# Recognition of a GntR-family regulator by a minibinder

The target is a DNA-binding transcriptional regulator of the GntR family from Mesorhizobium, and the sequence used here may represent a single domain of it. Its binding site is a helical surface on which leucines and a phenylalanine lie among charged and polar side chains.

Target sequence: MYSFLQPLERTGRGSTTERVYGALRDAIVHRHLRPGEFVDKNLVCERLGVSRFPVSEALGQLARQGFVEVLPQRGTRVSRISLKDVRQNLLIRRALEAETVRELARRTPPPMARLDENIAAQRAALAAGDDTAYYNLDIEFHSILQQELGYPYVTATIDAARAGLDRVRRMLGSLHRMELTFEEHAAVVEAIRAGNSEGAADAMRRHLDNVDTLLASFASDNPDLFSR

Starting minibinder, 86 residues: MSELERLMDEAELSPEQRELVRRGMAKLTPEQRELATRYFAEALEGGGTAPYYRAIQAVGNLSIIDEIYDPFFRAARRRRARRAAR

Co-folded model of the target and the binder:
């Protein structure tokens, strides 16, 4: 009965709600809590050693991020991943991120310093086998692109689309795919360095088309995780 | 089989990597195995990340392709890096 949950560390980073959120998110990602299952709040409290309030808050946050759905008078249920939402989020990313890097390549000089630093860090994380560090550096890579672009509404739109893909991205995680992603990020950066605006946009589109290929195949292999 | 073994030799796979590749290949149909072997060869010749994604599209089974291409794709990239450094 929820043996995959362990008591929270008292010196853990973040609030109790944040730590409960992480534990439940990870349980969903690793399929210990499967789509269609109702979350037993009392059992969560027991296993984690926490009261109901942070559990309810964490479930609220999970609901806003599409991991669970709150059904009035019935409880909280692990949701299926919406394939339609996945496709829409990828379309948004493909369109806007390609234009972002096209614009950055046109700048004189292109904004290379932070991108070069991030690429070097990505390489180091892969050499160390540190998939957590790589995951965070991937997020940072895309954040740097948007910060250099400097259009807050574009950034917010891309951030929302990336957040909408977080669940499936975490489920797909694999170290060798991170190496592939690194090569694709490097190709974007080299095109920006060269001032090759069409090459940068093409490299970003290829990267996101590759993500789409992975997601389509993952959905085909795991139809029970997805809804139309 | 002999083409696959030749490619694994060229990629300088360890015994553990070769066993993973053989095990994954055994799960494929002969037609799928031929396609996977072809994209394996393409990865050794270059082509960036494309051979891996082409294999996923052609075979239609991500988990099996990951079993085959994880050990191989890394080895192919390392081999190409060593050649470029010479």
């Amino acid at each position: 009965m929820y043996s995959f949950l362990q008591p929270l560390e008292r010196t853990g980073r973040g609030s109790t709600t944040e730590r409960v959120y992480g534990a439940l998110r990870d349980a969903i990602v690793h399929r210990h809590l499967r789509p269609g299952e109702f979350v037993d709040k009392n059992l969560v409290c027991e296993r984690l050693g926490v009261s109901r309030f942070p559990v309810s808050e964490a479930l609220g946050q999970l609901a806003r991020q599409g991991f669970v759905e709150v059904l009035p008078q019935r409880g909280t249920r692990v949701s299926r991943i919406s394939l339609k939402d996945v496709r829409q989020n990828l379309l948004i990313r493909r369109a806007l991120e390609a234009e972002t890097v096209r614009e950055l390549a046109r700048r004189t000089p292109p904004p290379m310093a932070r991108l070069d630093e991030n690429i070097a860090a990505q390489r180091a994380a892969l050499a160390a086998g540190d998939d957590t560090a790589y995951y965070n550096l991937d997020i940072e890579f895309h954040s740097i692109l948007q910060q250099e672009l400097g259009y807050p509404y574009v950034t917010a739109t891309i951030d929302a689309a990336r957040a909408g893909l977080d669940r499936v991205r975490r489920m797909l995680g694999s170290l060798h795919r991170m190496e592939l992603t690194f090569e694709e990020h490097a190709a974007v950066v080299e095109a920006i360095r060269a001032g090759n605006s069409e090459g940068a946009a093409d490299a970003m589109r290829r990267h996101l088309d590759n993500v789409d290929t992975l997601l389509a195949s993952f959905a085909s292999d795991n139809p029970d995780l997805f809804s139309r | 089989m002999s083409e696959l073994e030749r490619l694994m030799d060229e990629a300088e796979l360890s015994p553990e990597q070769r066993e993973l590749v053989r095990r994954g290949m055994a799960k494929l149909t002969p037609e799928q195995r031929e396609l996977a072997t072809r994209y394996f060869a393409e990865a050794l010749e270059g082509g960036g990340t494309a051979p891996y994604y082409r294999a996923i599209q052609a075979v239609g089974n991500l988990s099996i392709i990951d079993e085959i291409y994880d050990p191989f794709f890394r080895a192919a990239r390392r081999r190409r890096a060593r050649r470029a450094a010479r």

The binder's fourth and fifth helices face two stretches of the target, L175 to E184 and N210 to D221. All structures and binding effects described here are computed, and none has been tested by experiment. Each mutant is built on and compared with the reference, the best design up to that point.

## The two contact helices

The D66E+D70Q mutant alters two aspartates on binder helix 5. Both rest against target H176, and D66 also forms a hydrogen bond with that histidine and a salt bridge with target R177. In the model, the pair appears to have no appreciable effect on binding, and it is not kept. E66 retains the salt bridge and moves its hydrogen bond to target S174, while Q70 still meets H176. The charge at position 70 seems dispensable in this setting.

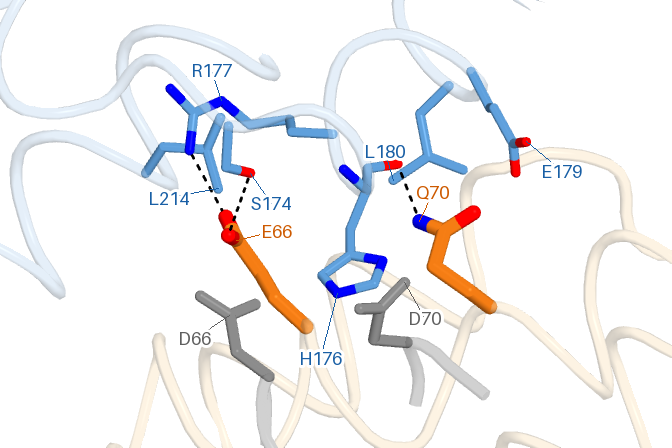
D66E+D70Q near target S174, H176 and R177, with old side chains in gray, new ones in orange and target residues in blue. In every panel, a dashed line is a polar contact in that particular model; some don't hold up in repeat predictions, and the text doesn't count them.

Y52P+D66N neutralizes the same D66 and replaces a helix 4 tyrosine that lies against target H176, L180 and L214. The combination is predicted to be strongly affinity-reducing. No reliable bound arrangement emerges. Proline removes the aromatic ring and may distort the helix, but its effect cannot be separated from that of the lost charge.

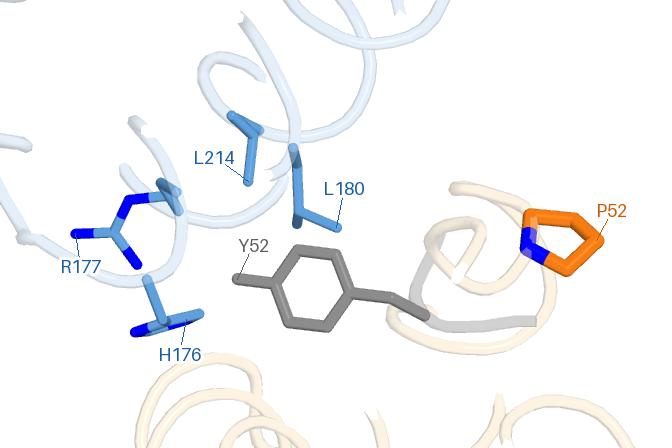
Y52P overlaid on the reference pose, beside target H176, R177, L180 and L214.

F73W enlarges a helix 5 ring that touches target L180. The substitution is expected to strengthen the complex, and it enters the reference. W73 keeps the L180 contact, reaches target E183 and hydrogen-bonds to E179. The indole probably suits this mixed surface because it offers both a broad nonpolar face and an NH donor, enough to offset the hydrogen bonds lost from binder T49 to target N210 and from binder D66 to target H176.

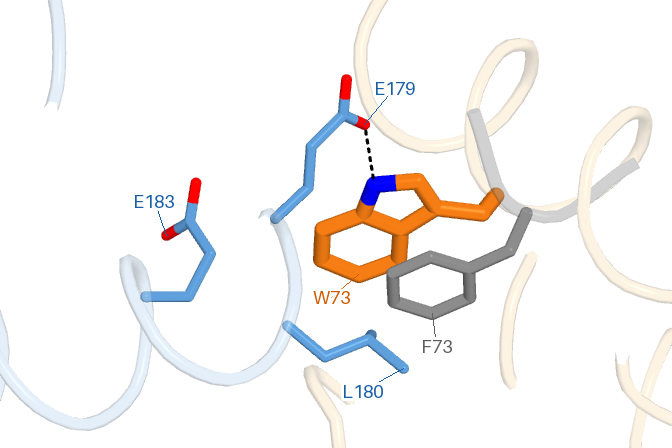
F73W with target E179, L180 and E183.

Q57E puts a charge on a helix 4 residue that, in this reference, only grazes target T213. The mutant is predicted to bind about as well as the reference, so glutamine stays. E57 makes the same glancing contact, perhaps too slight for the charge to matter.

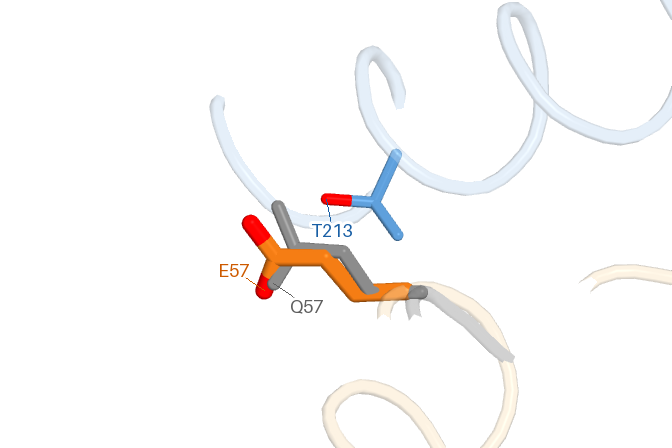
Q57E beside target T213.

## Helix 4 between target E184 and L214

Binder Y53 hydrogen-bonds to target E184 and lies against E184, N210 and L214, linking the two stretches of the site. Y53L replaces it with a shorter, branched hydrocarbon. By prediction, this binder should hold the target far less avidly than the reference. L53 touches target N210, T213 and L214 but not E184, and binder T49 also loses its hydrogen bond to E184. Hydrophobic character alone seems a poor substitute for the reach and hydroxyl of tyrosine.

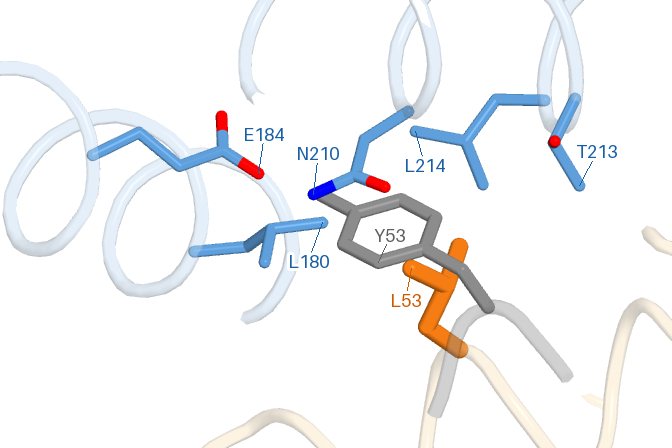
Y53L among target L180, E184, N210, T213 and L214.

Y53S keeps a hydroxyl but removes the ring that spans target E184 and L214. The binder's computed hold on the target is much weaker. Its placement becomes uncertain, so no new contacts can be assigned. Serine is presumably too short either to fill the space or to deliver its hydroxyl to E184.

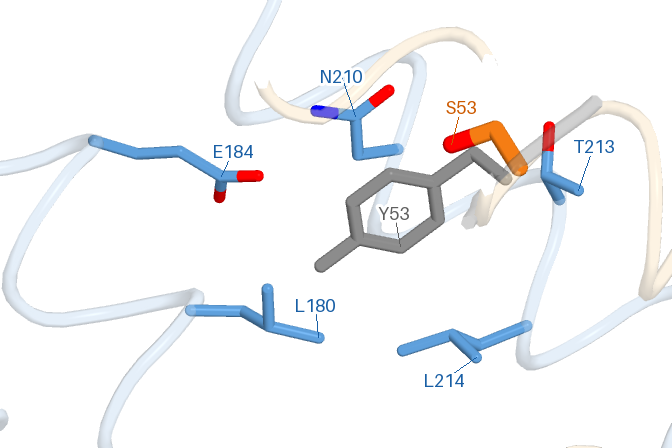
Y53S overlaid on the reference pose, near target E184, N210 and L214.

Y53R+S63T exchanges the same tyrosine for a long cation and alters a helix 5 serine that has no consistent target contact. The pair appears to impair modeled binding severely. The complex has no dependable geometry. Arginine might in principle pair with target E184, but it may be a poor partner for nonpolar L214, and a contribution from S63T cannot be excluded.

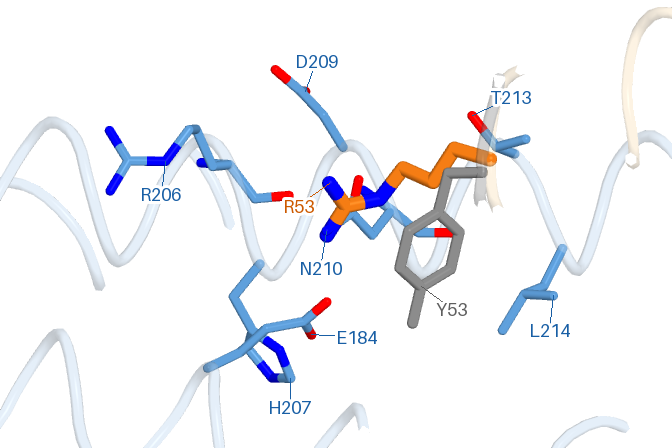
Y53R overlaid on the reference pose, with target residues including E184, R206, N210 and L214.

## The connecting loop and the flanks of helix 5

G60S adds a side chain in the loop between the contact helices, where glycine brushes target S217. The mutant is predicted to bind less avidly than the reference. S60 only skims target S217 and D221, and binder I56 loses contact with target T213. The loop may need a backbone conformation that glycine adopts more easily, although the contacts do not establish this.

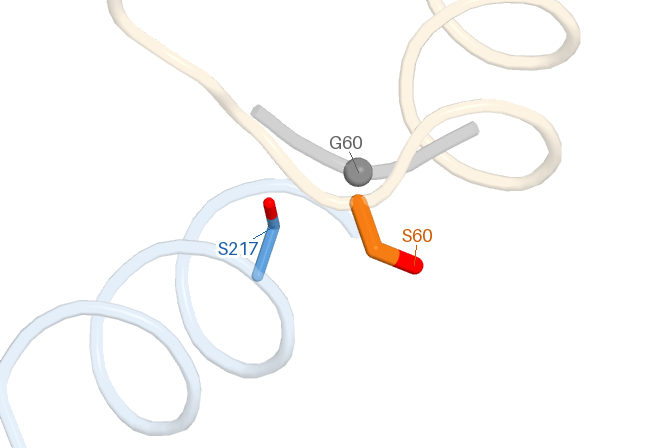
G60S beside target S217.

R80Y replaces a helix 5 arginine that forms a salt bridge with target E183. According to the model, this binder should bind less avidly than the reference. Y80 finds no lasting partner on the target. The likely cost is the loss of a positive charge facing an acidic patch.

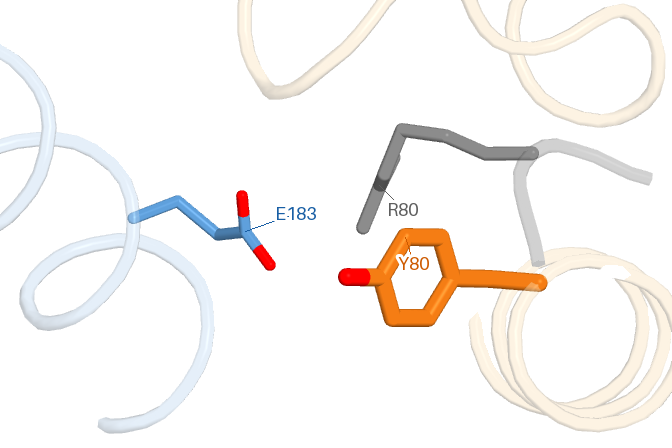
R80Y beside target E183.

T49V+L62P changes both contact helices. Binder T49 touches target L180 and hydrogen-bonds to E184, while binder L62 rests on target F218 and makes a backbone hydrogen bond to D221. The pair is computed to be sharply affinity-reducing. The binder can no longer be placed with confidence. Valine lacks threonine's hydroxyl and proline lacks a backbone NH, so either substitution could remove an anchoring hydrogen bond.

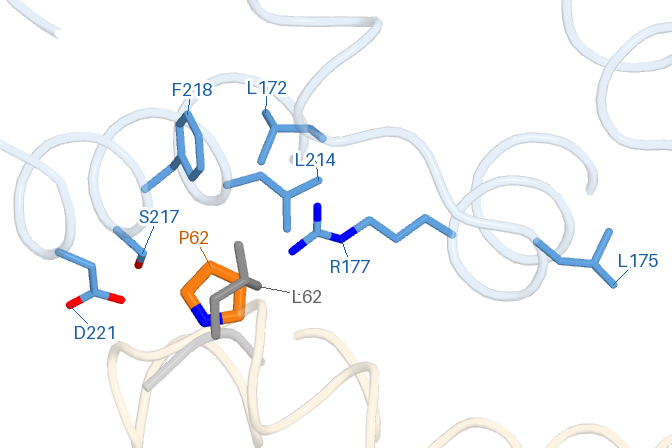
L62P near target L172, L214, S217, F218 and D221.

L62F alone puts an aromatic ring in place of the leucine beside target F218 and D221. It is expected to weaken the complex. Yet F62 touches target L172, L214, S217 and F218, and its backbone hydrogen-bonds to both S217 and D221. These contacts do not explain the decline. The larger ring may fit with some strain, a reminder that added contact need not mean better complementarity.

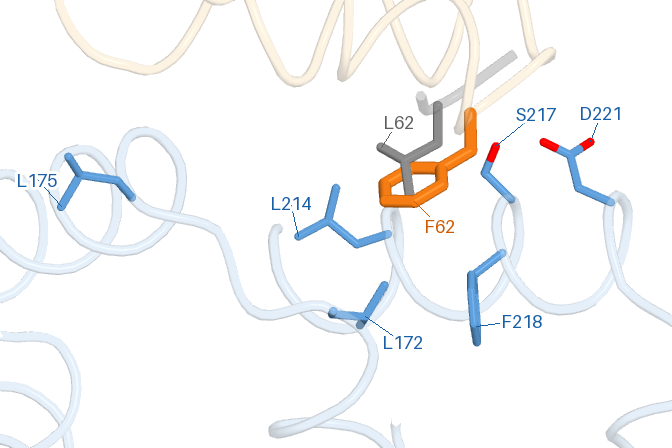
L62F among target L172, L214, S217, F218 and D221.

## The face across target H176, L180 and L214

Y52F+Y69M alters two binder tyrosines. Y52 now lies against target R177, L180 and L214, whereas Y69 makes no persistent contact. The mutant is predicted to bind less tightly than the reference. F52 retains only L180, M69 lightly touches R177 and L180, and binder T49 loses its hydrogen bond to target E184. The Y52 hydroxyl may help seat its ring, but either substitution could be responsible.

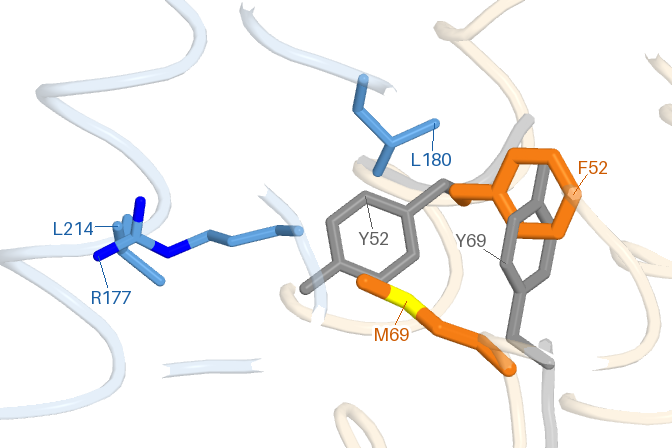
Y52F+Y69M with target R177, L180 and L214.

Y53M places a flexible, nonpolar chain where tyrosine meets target E184, N210 and L214. The resulting binder should have lower predicted affinity than the reference. M53 contacts target L180, N210, T213 and L214, but neither it nor binder T49 hydrogen-bonds to E184. The penalty is milder than in the other position 53 mutants, suggesting that a long, uncharged side chain recovers part of what tyrosine supplies.

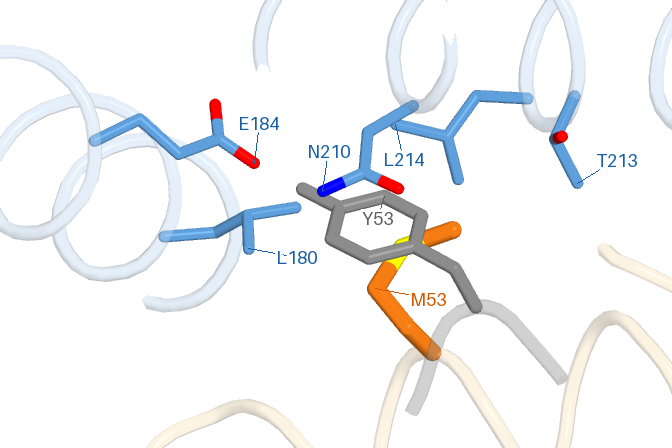
Y53M among target L180, E184, N210, T213 and L214.

L62R+D66Q introduces a charge at the leucine against target F218 and removes one at D66, which in this reference only brushes target H176 and R177. The modeled hold on the target is far weaker. No trustworthy binding mode is found. Arginine probably suits the nonpolar surroundings of F218 poorly, although losing the acid near R177 may also count.

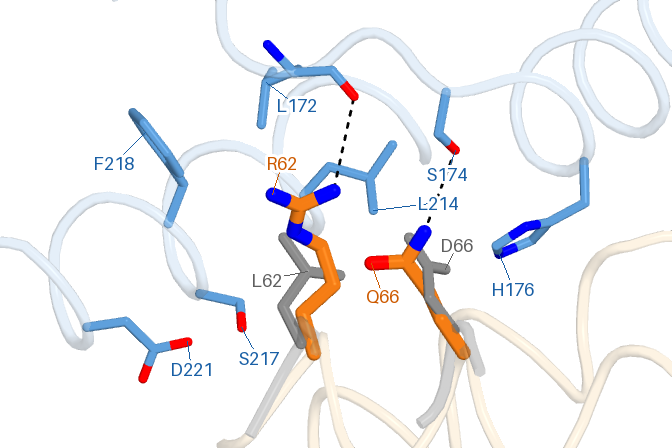
L62R+D66Q near target L172, H176, L214, F218 and D221.

A43Y+T49P enlarges a helix 3 alanine with no stable target contact and replaces the threonine that touches target L180 and hydrogen-bonds to E184. Together they appear to improve predicted binding, and both join F73W in the reference. Y43 hydrogen-bonds to target H176, and P49 sits against L180, E183 and E184. Binder L62 gains contact with target L214 and a backbone hydrogen bond to S217.

The gain comes even though positions 49 and 53 both give up their hydrogen bonds to target E184, so those bonds are evidently not essential. Proline is often well tolerated near the start of a helix, which may apply here, but neither substitution can be credited alone.

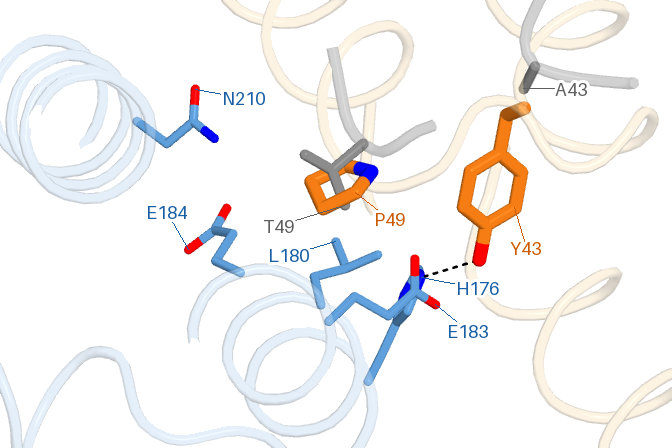
A43Y+T49P with target H176, L180, E183 and E184.

Y69F removes the hydroxyl from a helix 5 tyrosine that just reaches target H176. The substitution is predicted to be affinity-enhancing and is carried forward. F69 settles against target H176 and L180, and binder D66 regains its hydrogen bond to H176 as Y43 loses its own. Without a polar tip to accommodate, the ring can probably sit more snugly against the histidine and leucine.

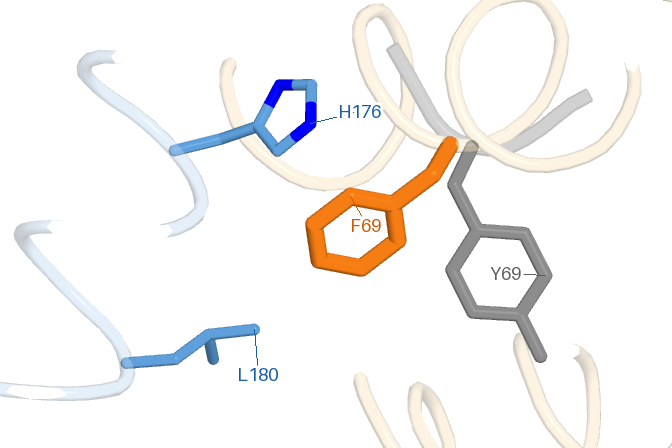
Y69F beside target H176 and L180.

N61R lengthens a binder loop residue that makes marginal contact with target S217 and D221. The mutant is expected to bind about as well as the reference and is not adopted. R61 remains at the margin and forms no salt bridge with D221, although binder S63 gains a backbone hydrogen bond to that residue. The side chain is probably too peripheral to contribute much.

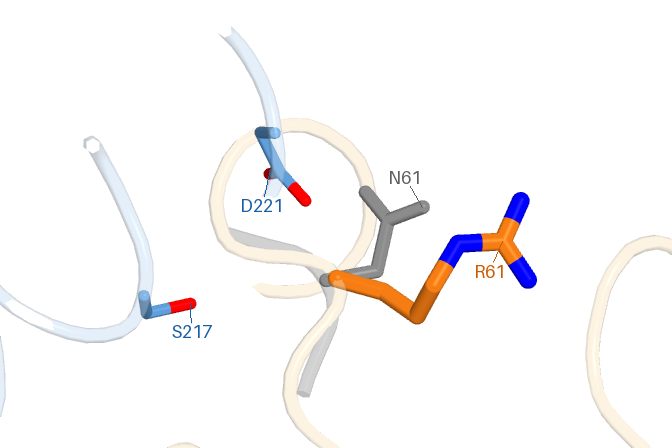
N61R beside target S217 and D221.

## The assembled interface

The best design carries A43Y+T49P+Y69F+F73W. It is predicted to bind far better than the starting minibinder, and its interface is modeled with confidence.

Final sequence: MSELERLMDEAELSPEQRELVRRGMAKLTPEQRELATRYFAEYLEGGGPAPYYRAIQAVGNLSIIDEIFDPFWRAARRRRARRAAR

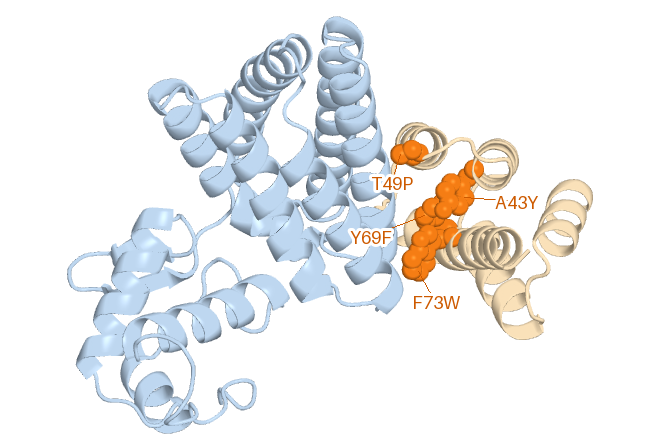
The whole final complex, with the target in pale blue, the binder in pale orange and the side chains that differ from the start as orange spheres.

The predictions favor a binder that covers the surface around target H176 and L180 with aromatic rings. On helix 5, this means phenylalanine at 69 and tryptophan at 73, which in the final model lies against target L175, H176 and E179 and hydrogen-bonds to E179. On helix 4, they favor keeping Y52 against target R177 and L180, and Y53 against N210 and T213. Proline at 49 and tyrosine at 43 are supported only as a pair, and Y43 has no steady target contact in the final complex.

Around this center, the models prefer glycine at 60 and leucine at 62, whose side chain meets target L214 and F218 while its backbone bonds to S217 and D221. Complementary charges complete the interface, with binder D66 paired to target R177, and binder R77 and R80 to target E179. Positions 57 and 61 tolerate the polar replacements tried, as do 66 and 70 together. The predictions argue against replacing Y53, putting phenylalanine at 62 or trading R80 for tyrosine. They also disfavor proline at 52 and proline or arginine at 62, though each of these is seen only alongside a second substitution.